Q: An isoleucine on a target helix sits against three hydrophobic side chains of a nanobody binder. The target is a PRD domain-containing protein from Solobacterium: MIDKNSIIERLDILREANIISPTVRKKSELVVNRFLDISDDFDQEKMDVFCVHLAIALSRVEKGECESETDENIVAEIKKNGNYNEASKILNEIEDLFQMEIPEGEKILLLIHICNLLER

The starting nanobody is: QVQLQESGGGLVQPGGSLRLSCIASGRTSDILLMGWFRQVPGKERTFVSGITWEDGNEYYVNSVKGRFTISRDRAKNTVYLQMNSLKPEDTAVYYCAALSESDAGLYWGQGTQVTVSS

In silico complex, binder last:
Amino acid sequence: MIDKNSIIERLDILREANIISPTVRKKSELVVNRFLDISDDFDQEKMDVFCVHLAIALSRVEKGECESETDENIVAEIKKNGNYNEASKILNEIEDLFQMEIPEGEKILLLIHICNLLER
Amino acid sequence: QVQLQESGGGLVQPGGSLRLSCIASGRTSDILLMGWFRQVPGKERTFVSGITWEDGNEYYVNSVKGRFTISRDRAKNTVYLQMNSLKPEDTAVYYCAALSESDAGLYWGQGTQVTVSS
């Protein structure tokens, strides 16, 4: 079972330090709630890591400061992951929810974390 | 694991200055940001100032802008808070905090007392 307070504390620190905006803080919590609806047996540390990286990625998208380059070997490797299709679907749902387009470099990094979360 | 140790607190008159230091030890290679929070007895801990470790971007709560300056020395794994023009309302326990990127570990120091009183 995930301790949501651990995630909220990290999001609050990032918000209070102005690393992320109030909007990004809210969006990040909504995504976390979506994952908790999928399953309640995710790994706590992997979830904490995902949430911090999600918040920072959303902040970069908001500011227009996104990574544009991705290592082709990493892209090929993540596409071979057995969870890739499910992770991609979840990421597409996040983009639809917030009416945003996440640049490819940020997507690949998030997909790595989502695939890691989905491992049994 | 990151351990944080604050120093530099004390008693000072209004208008005075203090400089806080916080030394990080342990697994410090992936610190994302460090910062300072403060707590008055009976109230929640609140943000004062933060600095991103790699880029050195500085953040401040409005009530301390222009009076407090955060800085870091990456070689010494140390963050500093220079507090000038201190007011009685700055009286609090000041806590150092660090967030590590790889494990999303959130670490706190034990706090250092700052008292601004005539």
């Amino acid at each position: 079972m995930i301790d949501k307070n651990s995630i909220i504390e990290r999001l609050d620190i990032l918000r209070e330090a102005n690393i992320i905006s109030p909007t990004v803080r809210k969006k990040s919590e909504l995504v976390v709630n979506r994952f908790l609806d999928i399953s309640d047996d995710f790994d706590q540390e992997k979830m904490d890591v995902f949430c911090v990286h999600l918040a920072i990625a959303l902040s970069r998208v908001e500011k227009g400061e996104c990574e544009s380059e991705t290592d082709e070997n990493i892209v090929a490797e993540i596409k071979k992951n057995g969870n890739y299709n499910e992770a991609s679907k979840i990421l597409n749902e996040i983009e639809d929810l917030f009416q945003m387009e996440i640049p490819e470099g940020e997507k690949i990094l998030l997909l790595i974390h989502i695939c890691n979360l989905l491992e049994r | 694991q990151v351990q944080l140790q604050e120093s530099g607190g004390g008693l000072v008159q209004p208008g005075g200055s203090l400089r806080l230091s916080c030394i990080a030890s342990g697994r410090t290679s992936d610190i994302l940001l460090m910062g300072w929070f403060r707590q008055v007895p009976g109230k929640e801990r609140t943000f004062v100032s933060g600095i991103t470790w790699e880029d050195g971007n500085e953040y401040y709560v409005n009530s301390v802008k222009g009076r407090f300056t955060i800085s870091r020395d990456r070689a010494k794994n140390t963050v500093y808070l220079q507090m000038n023009s201190l007011k009685p309302e700055d009286t609090a326990v000041y806590y150092c905090a660090a967030l590590s990127e790889s494990d999303a570990g959130l670490y706190w120091g034990q706090g250092t007392q700052v008292t601004v009183s005539s």

How do they meet?

A: With each chain numbered sequentially, without an antibody scheme, that is target Ile13, touching binder Phe37, Leu106 and Trp108. The site is mostly helical, with a loop carrying target Asn18 and Ile19. All structures and binding outcomes here are computed predictions, not measurements.

Q: In CDR2, binder Tyr59 rests against target Ala17 and Asn18. Is Tyr59Thr a good idea or a bad idea for binding?

A: A good idea: predicted affinity rises sharply, making this the best design so far, the baseline for further swaps. Threonine still touches target Ala17 and adds a hydrogen bond to its backbone, although binder Phe47 loses contact with that alanine. The shorter side chain probably places its hydroxyl where tyrosine cannot.

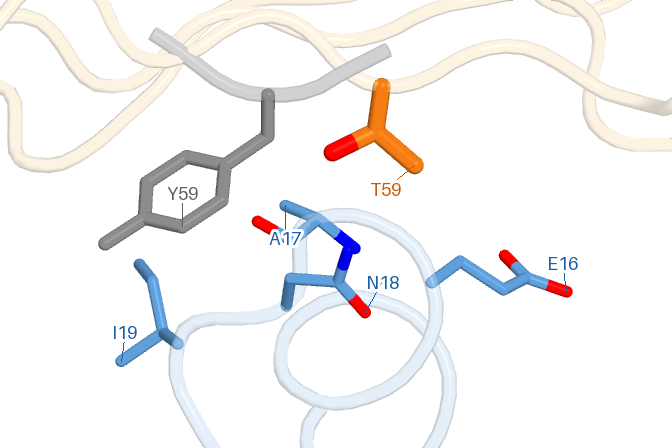
Tyr59Thr, with the old side chain gray, the new one orange, and target Glu16, Ala17, Asn18 and Ile19 blue. Only one of the repeated predictions is pictured each time, with dashes for its possible hydrogen bonds; the description keeps to bonds found in a majority of the models.

Q: Binder Gly105, in CDR3, only grazes target Arg10. Which direction does affinity move with Gly105Glu?

A: Steeply downward in the prediction, so glycine stays. Glutamate forms a salt bridge with target Arg10 but also approaches target Glu45. Repulsion between the acids, or the loss of glycine's flexibility, may outweigh the new pairing.

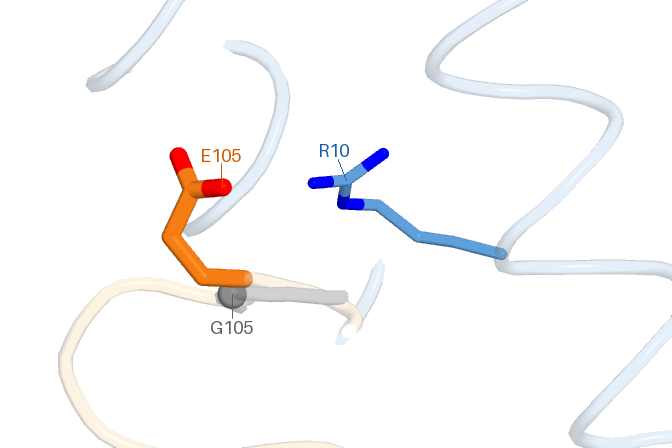
Gly105Glu beside target Arg10.

Q: Binder Leu106, in CDR3, lies against target Glu9 and Ile13. What happens to binding with Leu106Phe?

A: It is predicted to deteriorate badly, and leucine stays. The variant has no reliable modelled placement, so its contacts are unknown. A rigid ring may fit poorly against this helix.

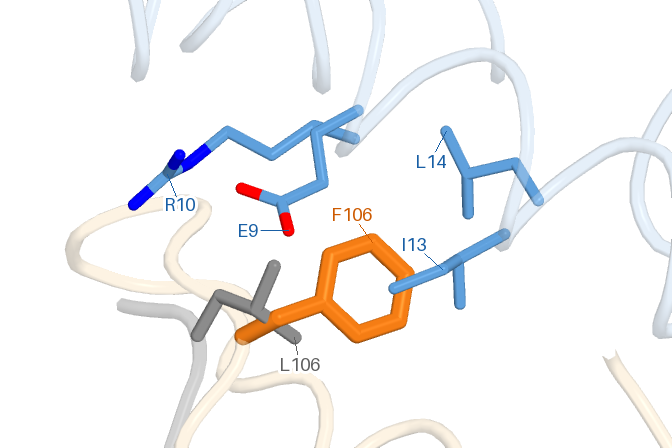
Leu106Phe overlaid on the earlier pose, with target Glu9, Arg10, Ile13 and Leu14.

Q: Binder Leu99, also in CDR3, touches target Leu14. Does the Leu99Phe variant hold on as well as before?

A: Yes, about as well by prediction, but the swap is not kept. The ring reaches target Arg10, Ile13, Leu14 and Val52, and binder Glu101 picks up target Ile56. The wider contact brings no clear benefit.

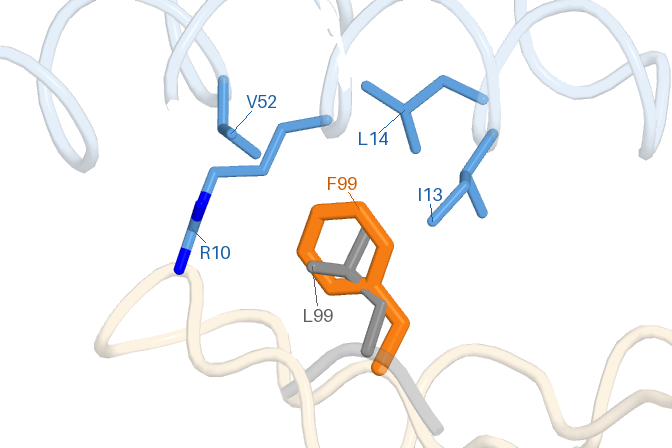
Leu99Phe among target Arg10, Ile13, Leu14 and Val52.

Q: Binder Thr52, in CDR2, leans on target Ile19. Should I prioritize Thr52Leu when choosing binders to make?

A: No, predicted binding falls, so threonine remains. Leucine touches the same isoleucine, and the contacts do not explain the loss.

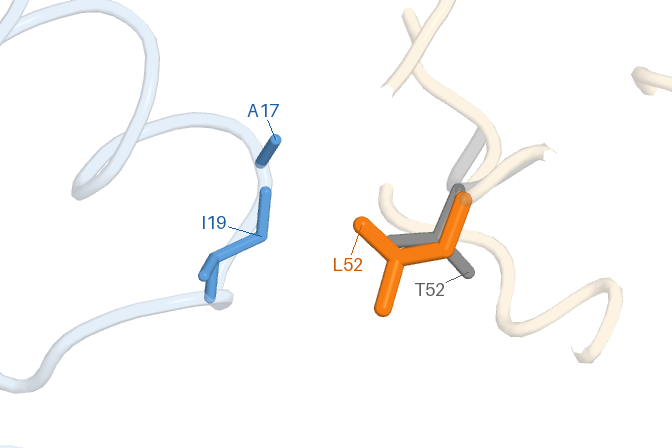
Thr52Leu near target Ala17 and Ile19.

Q: In CDR1, binder Leu32 touches target Ile19 and Ile56. In CDR3, Ala104 nestles against target Asp48, Val49 and Val52 and makes a backbone hydrogen bond to target Arg10, which binder Gly105 skims. Is Leu32Phe/Ala104Val/Gly105Trp a good idea or a bad one?

A: A bad one: predicted binding drops heavily, and none of the swaps is kept. No dependable arrangement emerges. Enlarging neighboring small residues may crowd CDR3, but this trial cannot single out a cause.

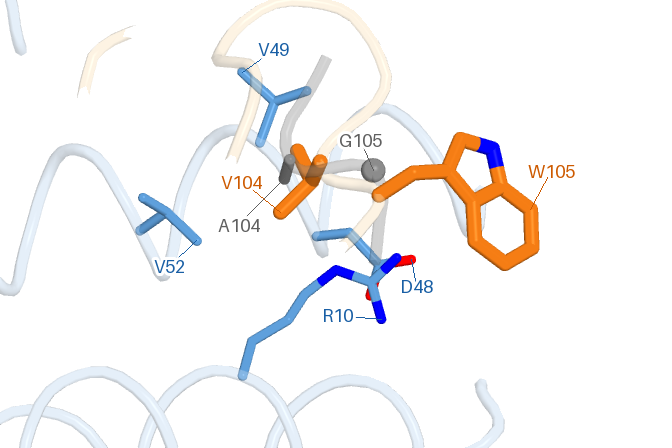
Ala104Val/Gly105Trp with target Arg10, Asp48, Val49 and Val52.

Q: With binder Leu32 still against target Ile19 and Ile56, which way does affinity move with Leu32Tyr?

A: Predicted affinity stays about where it is, and leucine is retained. Tyrosine keeps both contacts while its neighbors shift. Binder Leu33 and Phe47 gain target Ala17, but Leu33 loses target Ile13 and Ile19, and binder Thr52 also loses Ile19. These changes may cancel out.

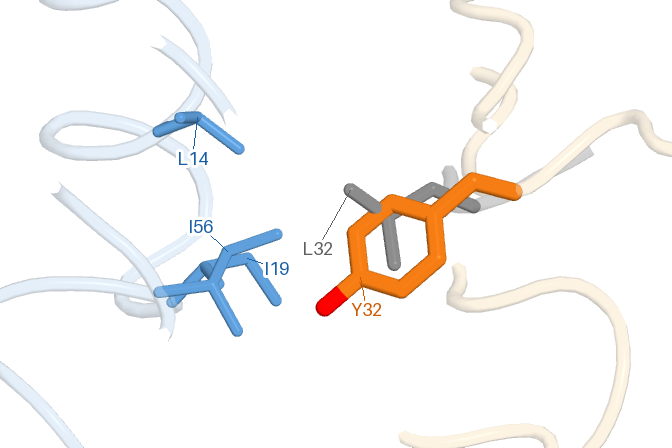
Leu32Tyr beside target Leu14, Ile19 and Ile56.

Q: Binder Leu32 meets target Ile19 and Ile56, binder Ala104 meets target Arg10, Asp48, Val49 and Val52, and binder Leu106 meets target Glu9 and Ile13. What happens with Leu32Phe/Ala104Ile/Leu106Phe?

A: Binding is expected to deteriorate severely, and all three swaps are dropped. Where the binder sits becomes uncertain. Leu106Phe does similar damage alone, so it could account for the result, and the other swaps cannot be judged separately.

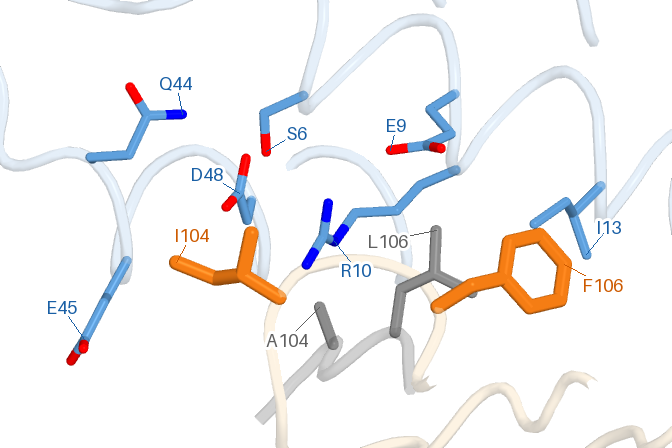
Ala104Ile/Leu106Phe overlaid on the earlier pose, with target residues including Glu9, Arg10, Ile13 and Asp48.

Q: Binder Leu33, in CDR1, contacts target Ile13 and Ile19. Does the Leu33Lys variant still hold on as well?

A: No, its predicted hold is far weaker, so leucine stays. The complex cannot be modelled with confidence. Lysine would probably pay a high price for taking its charge out of water and placing it between isoleucines.

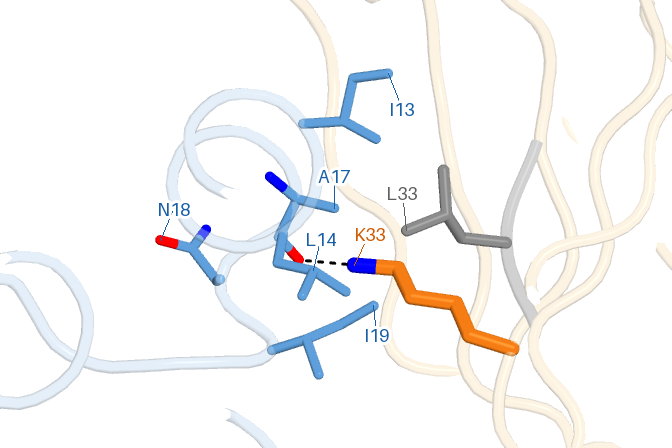
Leu33Lys with target Ile13, Leu14, Ala17, Asn18 and Ile19.

Q: Binder Ala104 sits against target Asp48, Val49 and Val52, its backbone bonded to target Arg10. Should I prioritize Ala104Asp?

A: No, computed binding falls steeply, and alanine remains. There is no trustworthy pose to read contacts from. Aspartate would bring extra bulk and a negative charge next to an acid and nonpolar valines, likely a poor match.

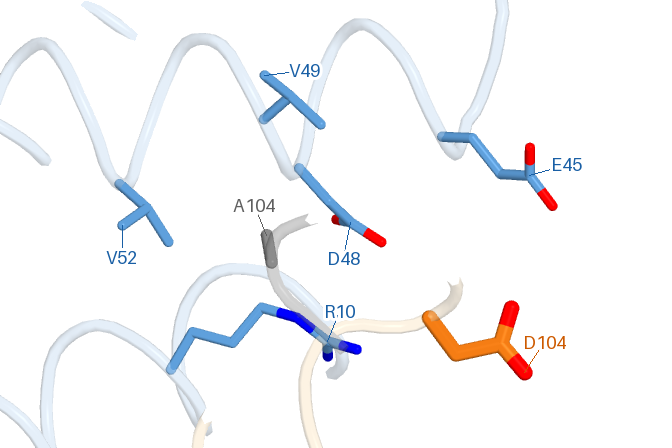
Ala104Asp overlaid on the earlier pose, with target Arg10, Glu45, Asp48, Val49 and Val52.

Q: Back at binder Leu32, which spans target Ile19 and Ile56, is Leu32Ile a good idea or a bad idea?

A: A bad idea: predicted binding drops, and the swap is discarded. Isoleucine loses target Ile19 and only brushes Ile56. It branches closer to the backbone, which may deny it the reach that leucine and tyrosine share.

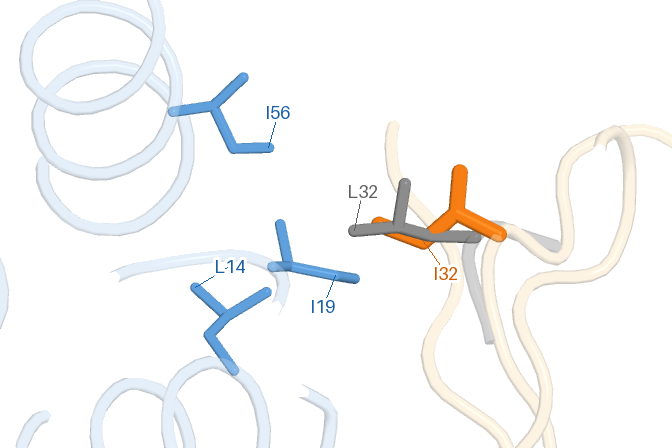
Leu32Ile near target Leu14, Ile19 and Ile56.

Q: Binder Thr52 still touches target Ile19. Which direction does affinity move with Thr52Gly?

A: Downward, by prediction, so threonine stays. Glycine makes no lasting contact with the target, although binder Thr59 gains target Asn18. Since leucine also does worse here, threonine's intermediate size or its hydroxyl may be what suits the position.

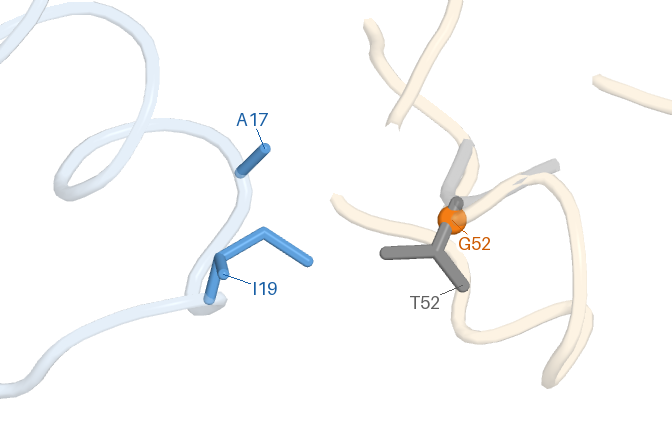
Thr52Gly near target Ala17 and Ile19.

Q: Binder Ser102, in CDR3, lightly brushes target Val49 and His53. What happens to binding with Ser102Glu?

A: It is predicted to improve, and this becomes the best design so far. Glutamate only grazes the same residues, while neighboring binder Glu101 gains target Ile56. The loop may settle differently, but that contact also appears with Leu99Phe without a gain, so the cause is unclear.

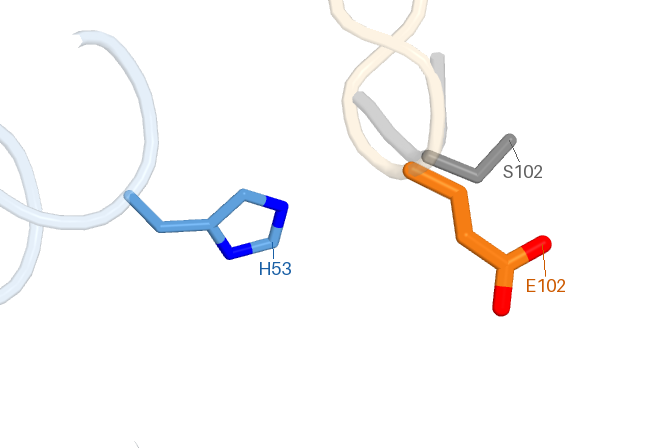
Ser102Glu beside target His53.

Q: With Glu102 in place, binder Gly105 still skims target Arg10. Does a Gly105Glu variant of this design hold on as well?

A: No, it is modelled as holding less well, and glycine is kept. Glutamate again lies near target Glu45, this time without the salt bridge. That closeness of like charges is common to both trials, which makes repulsion a plausible reason.

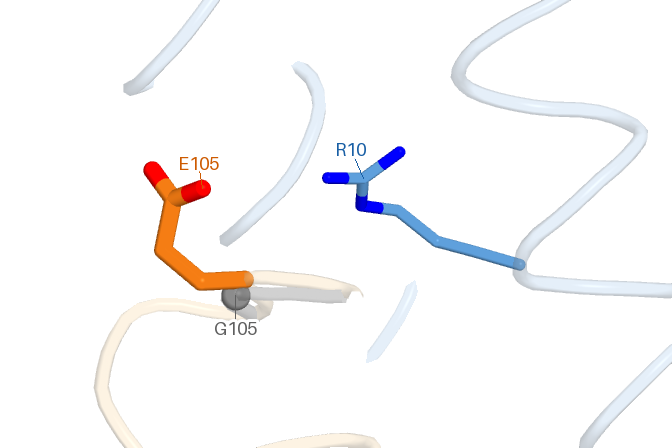
Gly105Glu in the Glu102 design, with target Arg10.

Q: Binder Leu106 remains against target Glu9 and Ile13. Should I prioritize Leu106Thr?

A: No, predicted binding falls a long way, so leucine stays. The binder finds no convincing position. Threonine is shorter and more polar, and probably covers target Ile13 poorly. Together with the phenylalanine result, this suggests that both shape and hydrophobicity matter here.

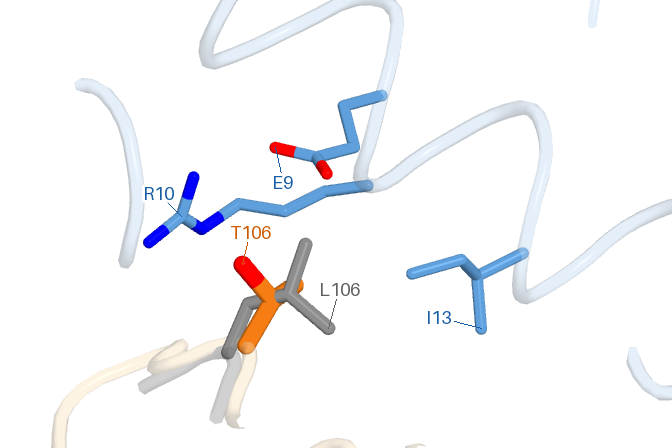
Leu106Thr with target Glu9, Arg10 and Ile13.

Q: In CDR1, binder Ser29 has no consistent target contact, and Leu33 touches target Ile13 and Ile19. In CDR3, Glu101 touches target Ile56 and makes a backbone hydrogen bond to target His53. Is Ser29Phe/Leu33Val/Glu101Leu a good idea or a bad one?

A: A good one: predicted affinity rises, and all three swaps enter the best design so far. Phe29 still has no regular partner, and Val33 keeps only target Ile19. Leu101 retains the backbone bond and lies against target His53 instead of Ile56. Nonpolar contact with the histidine ring may help, but no single swap can be credited.

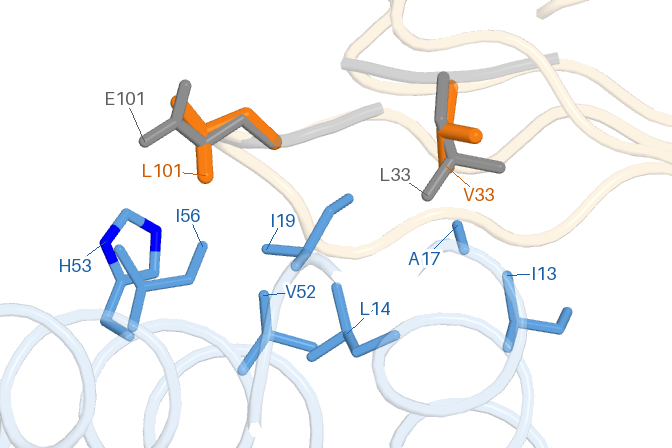
Leu33Val/Glu101Leu with target residues including Ile13, Ile19, His53 and Ile56.

Q: Binder Thr59 now hydrogen-bonds to the backbone of target Glu16 and touches target Ala17 and Asn18. Which way does affinity move with Thr59Tyr?

A: Sharply downward in the prediction, so threonine is retained. Tyrosine rests on target Glu16 and Ala17 without the hydrogen bond. This mirrors the first trial and supports the idea that a short side chain bonding to the target backbone matters.

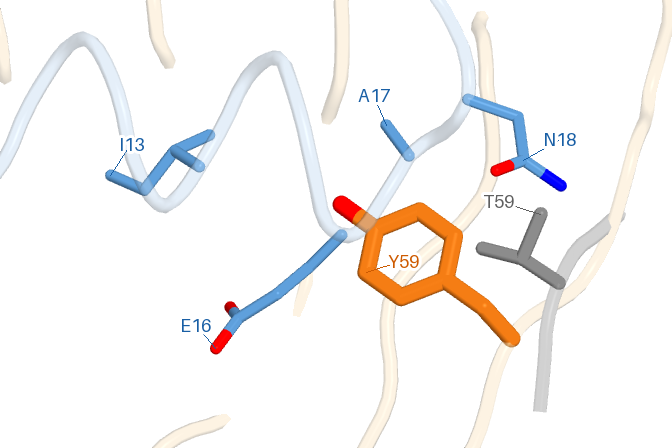
Thr59Tyr with target Ile13, Glu16, Ala17 and Asn18.

Q: Binder Thr59 has those same partners, binder Glu102 grazes target Val49 and His53, and binder Leu106 lies on target Glu9 and Ile13. What happens with Thr59Ile/Glu102Leu/Leu106Trp?

A: Binding is predicted to deteriorate greatly, and none of the swaps is kept. The binder docks differently, with Ile59 on target Ile19 and Ile56, Leu102 just reaching target Arg10, and Trp106 on target Ile13 and Ile19. Losing the hydroxyl or adding a large ring may upset the earlier fit, but the effects cannot be separated.

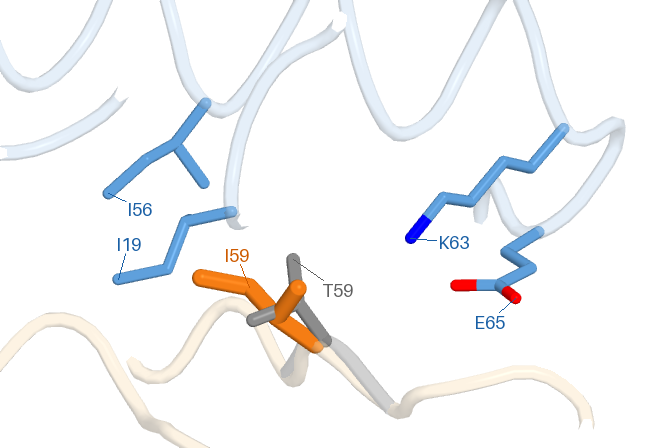
Thr59Ile with the old binder overlaid on the new pose, near target Ile19, Ile56, Lys63 and Glu65.

Q: Which design comes out best overall?

A: The one carrying Ser29Phe/Leu33Val/Tyr59Thr/Glu101Leu/Ser102Glu. It is predicted to bind far better than the start, with a confidently modelled interface. Its sequence is: QVQLQESGGGLVQPGGSLRLSCIASGRTFDILVMGWFRQVPGKERTFVSGITWEDGNETYVNSVKGRFTISRDRAKNTVYLQMNSLKPEDTAVYYCAALSLEDAGLYWGQGTQVTVSS

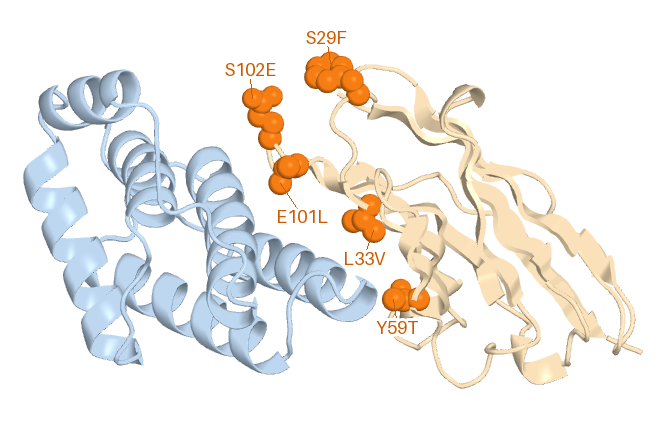
The final complex, with the target pale blue, the binder pale orange, and side chains that differ from the start as orange spheres.

Q: So what does this target want from a binder?

A: The predictions favor well-fitted nonpolar cover for its hydrophobic patch: binder Phe37, Leu99 and Leu106 on target Ile13, and binder Leu32, Val33 and Thr52 on target Ile19. They favor threonine at binder position 59, bonding to the target backbone, and small Ala104 and Gly105 near target Arg10. Glu102 helps for unclear reasons, and Leu101 against target His53 is supported only as part of a combination.

Tyrosine at binder position 32 and phenylalanine at 99 are tolerated without gain. The predictions argue against lysine at 33, acids at 104 or 105, isoleucine at 32, tyrosine at 59, leucine or glycine at 52, and a ring or a short polar residue in place of Leu106.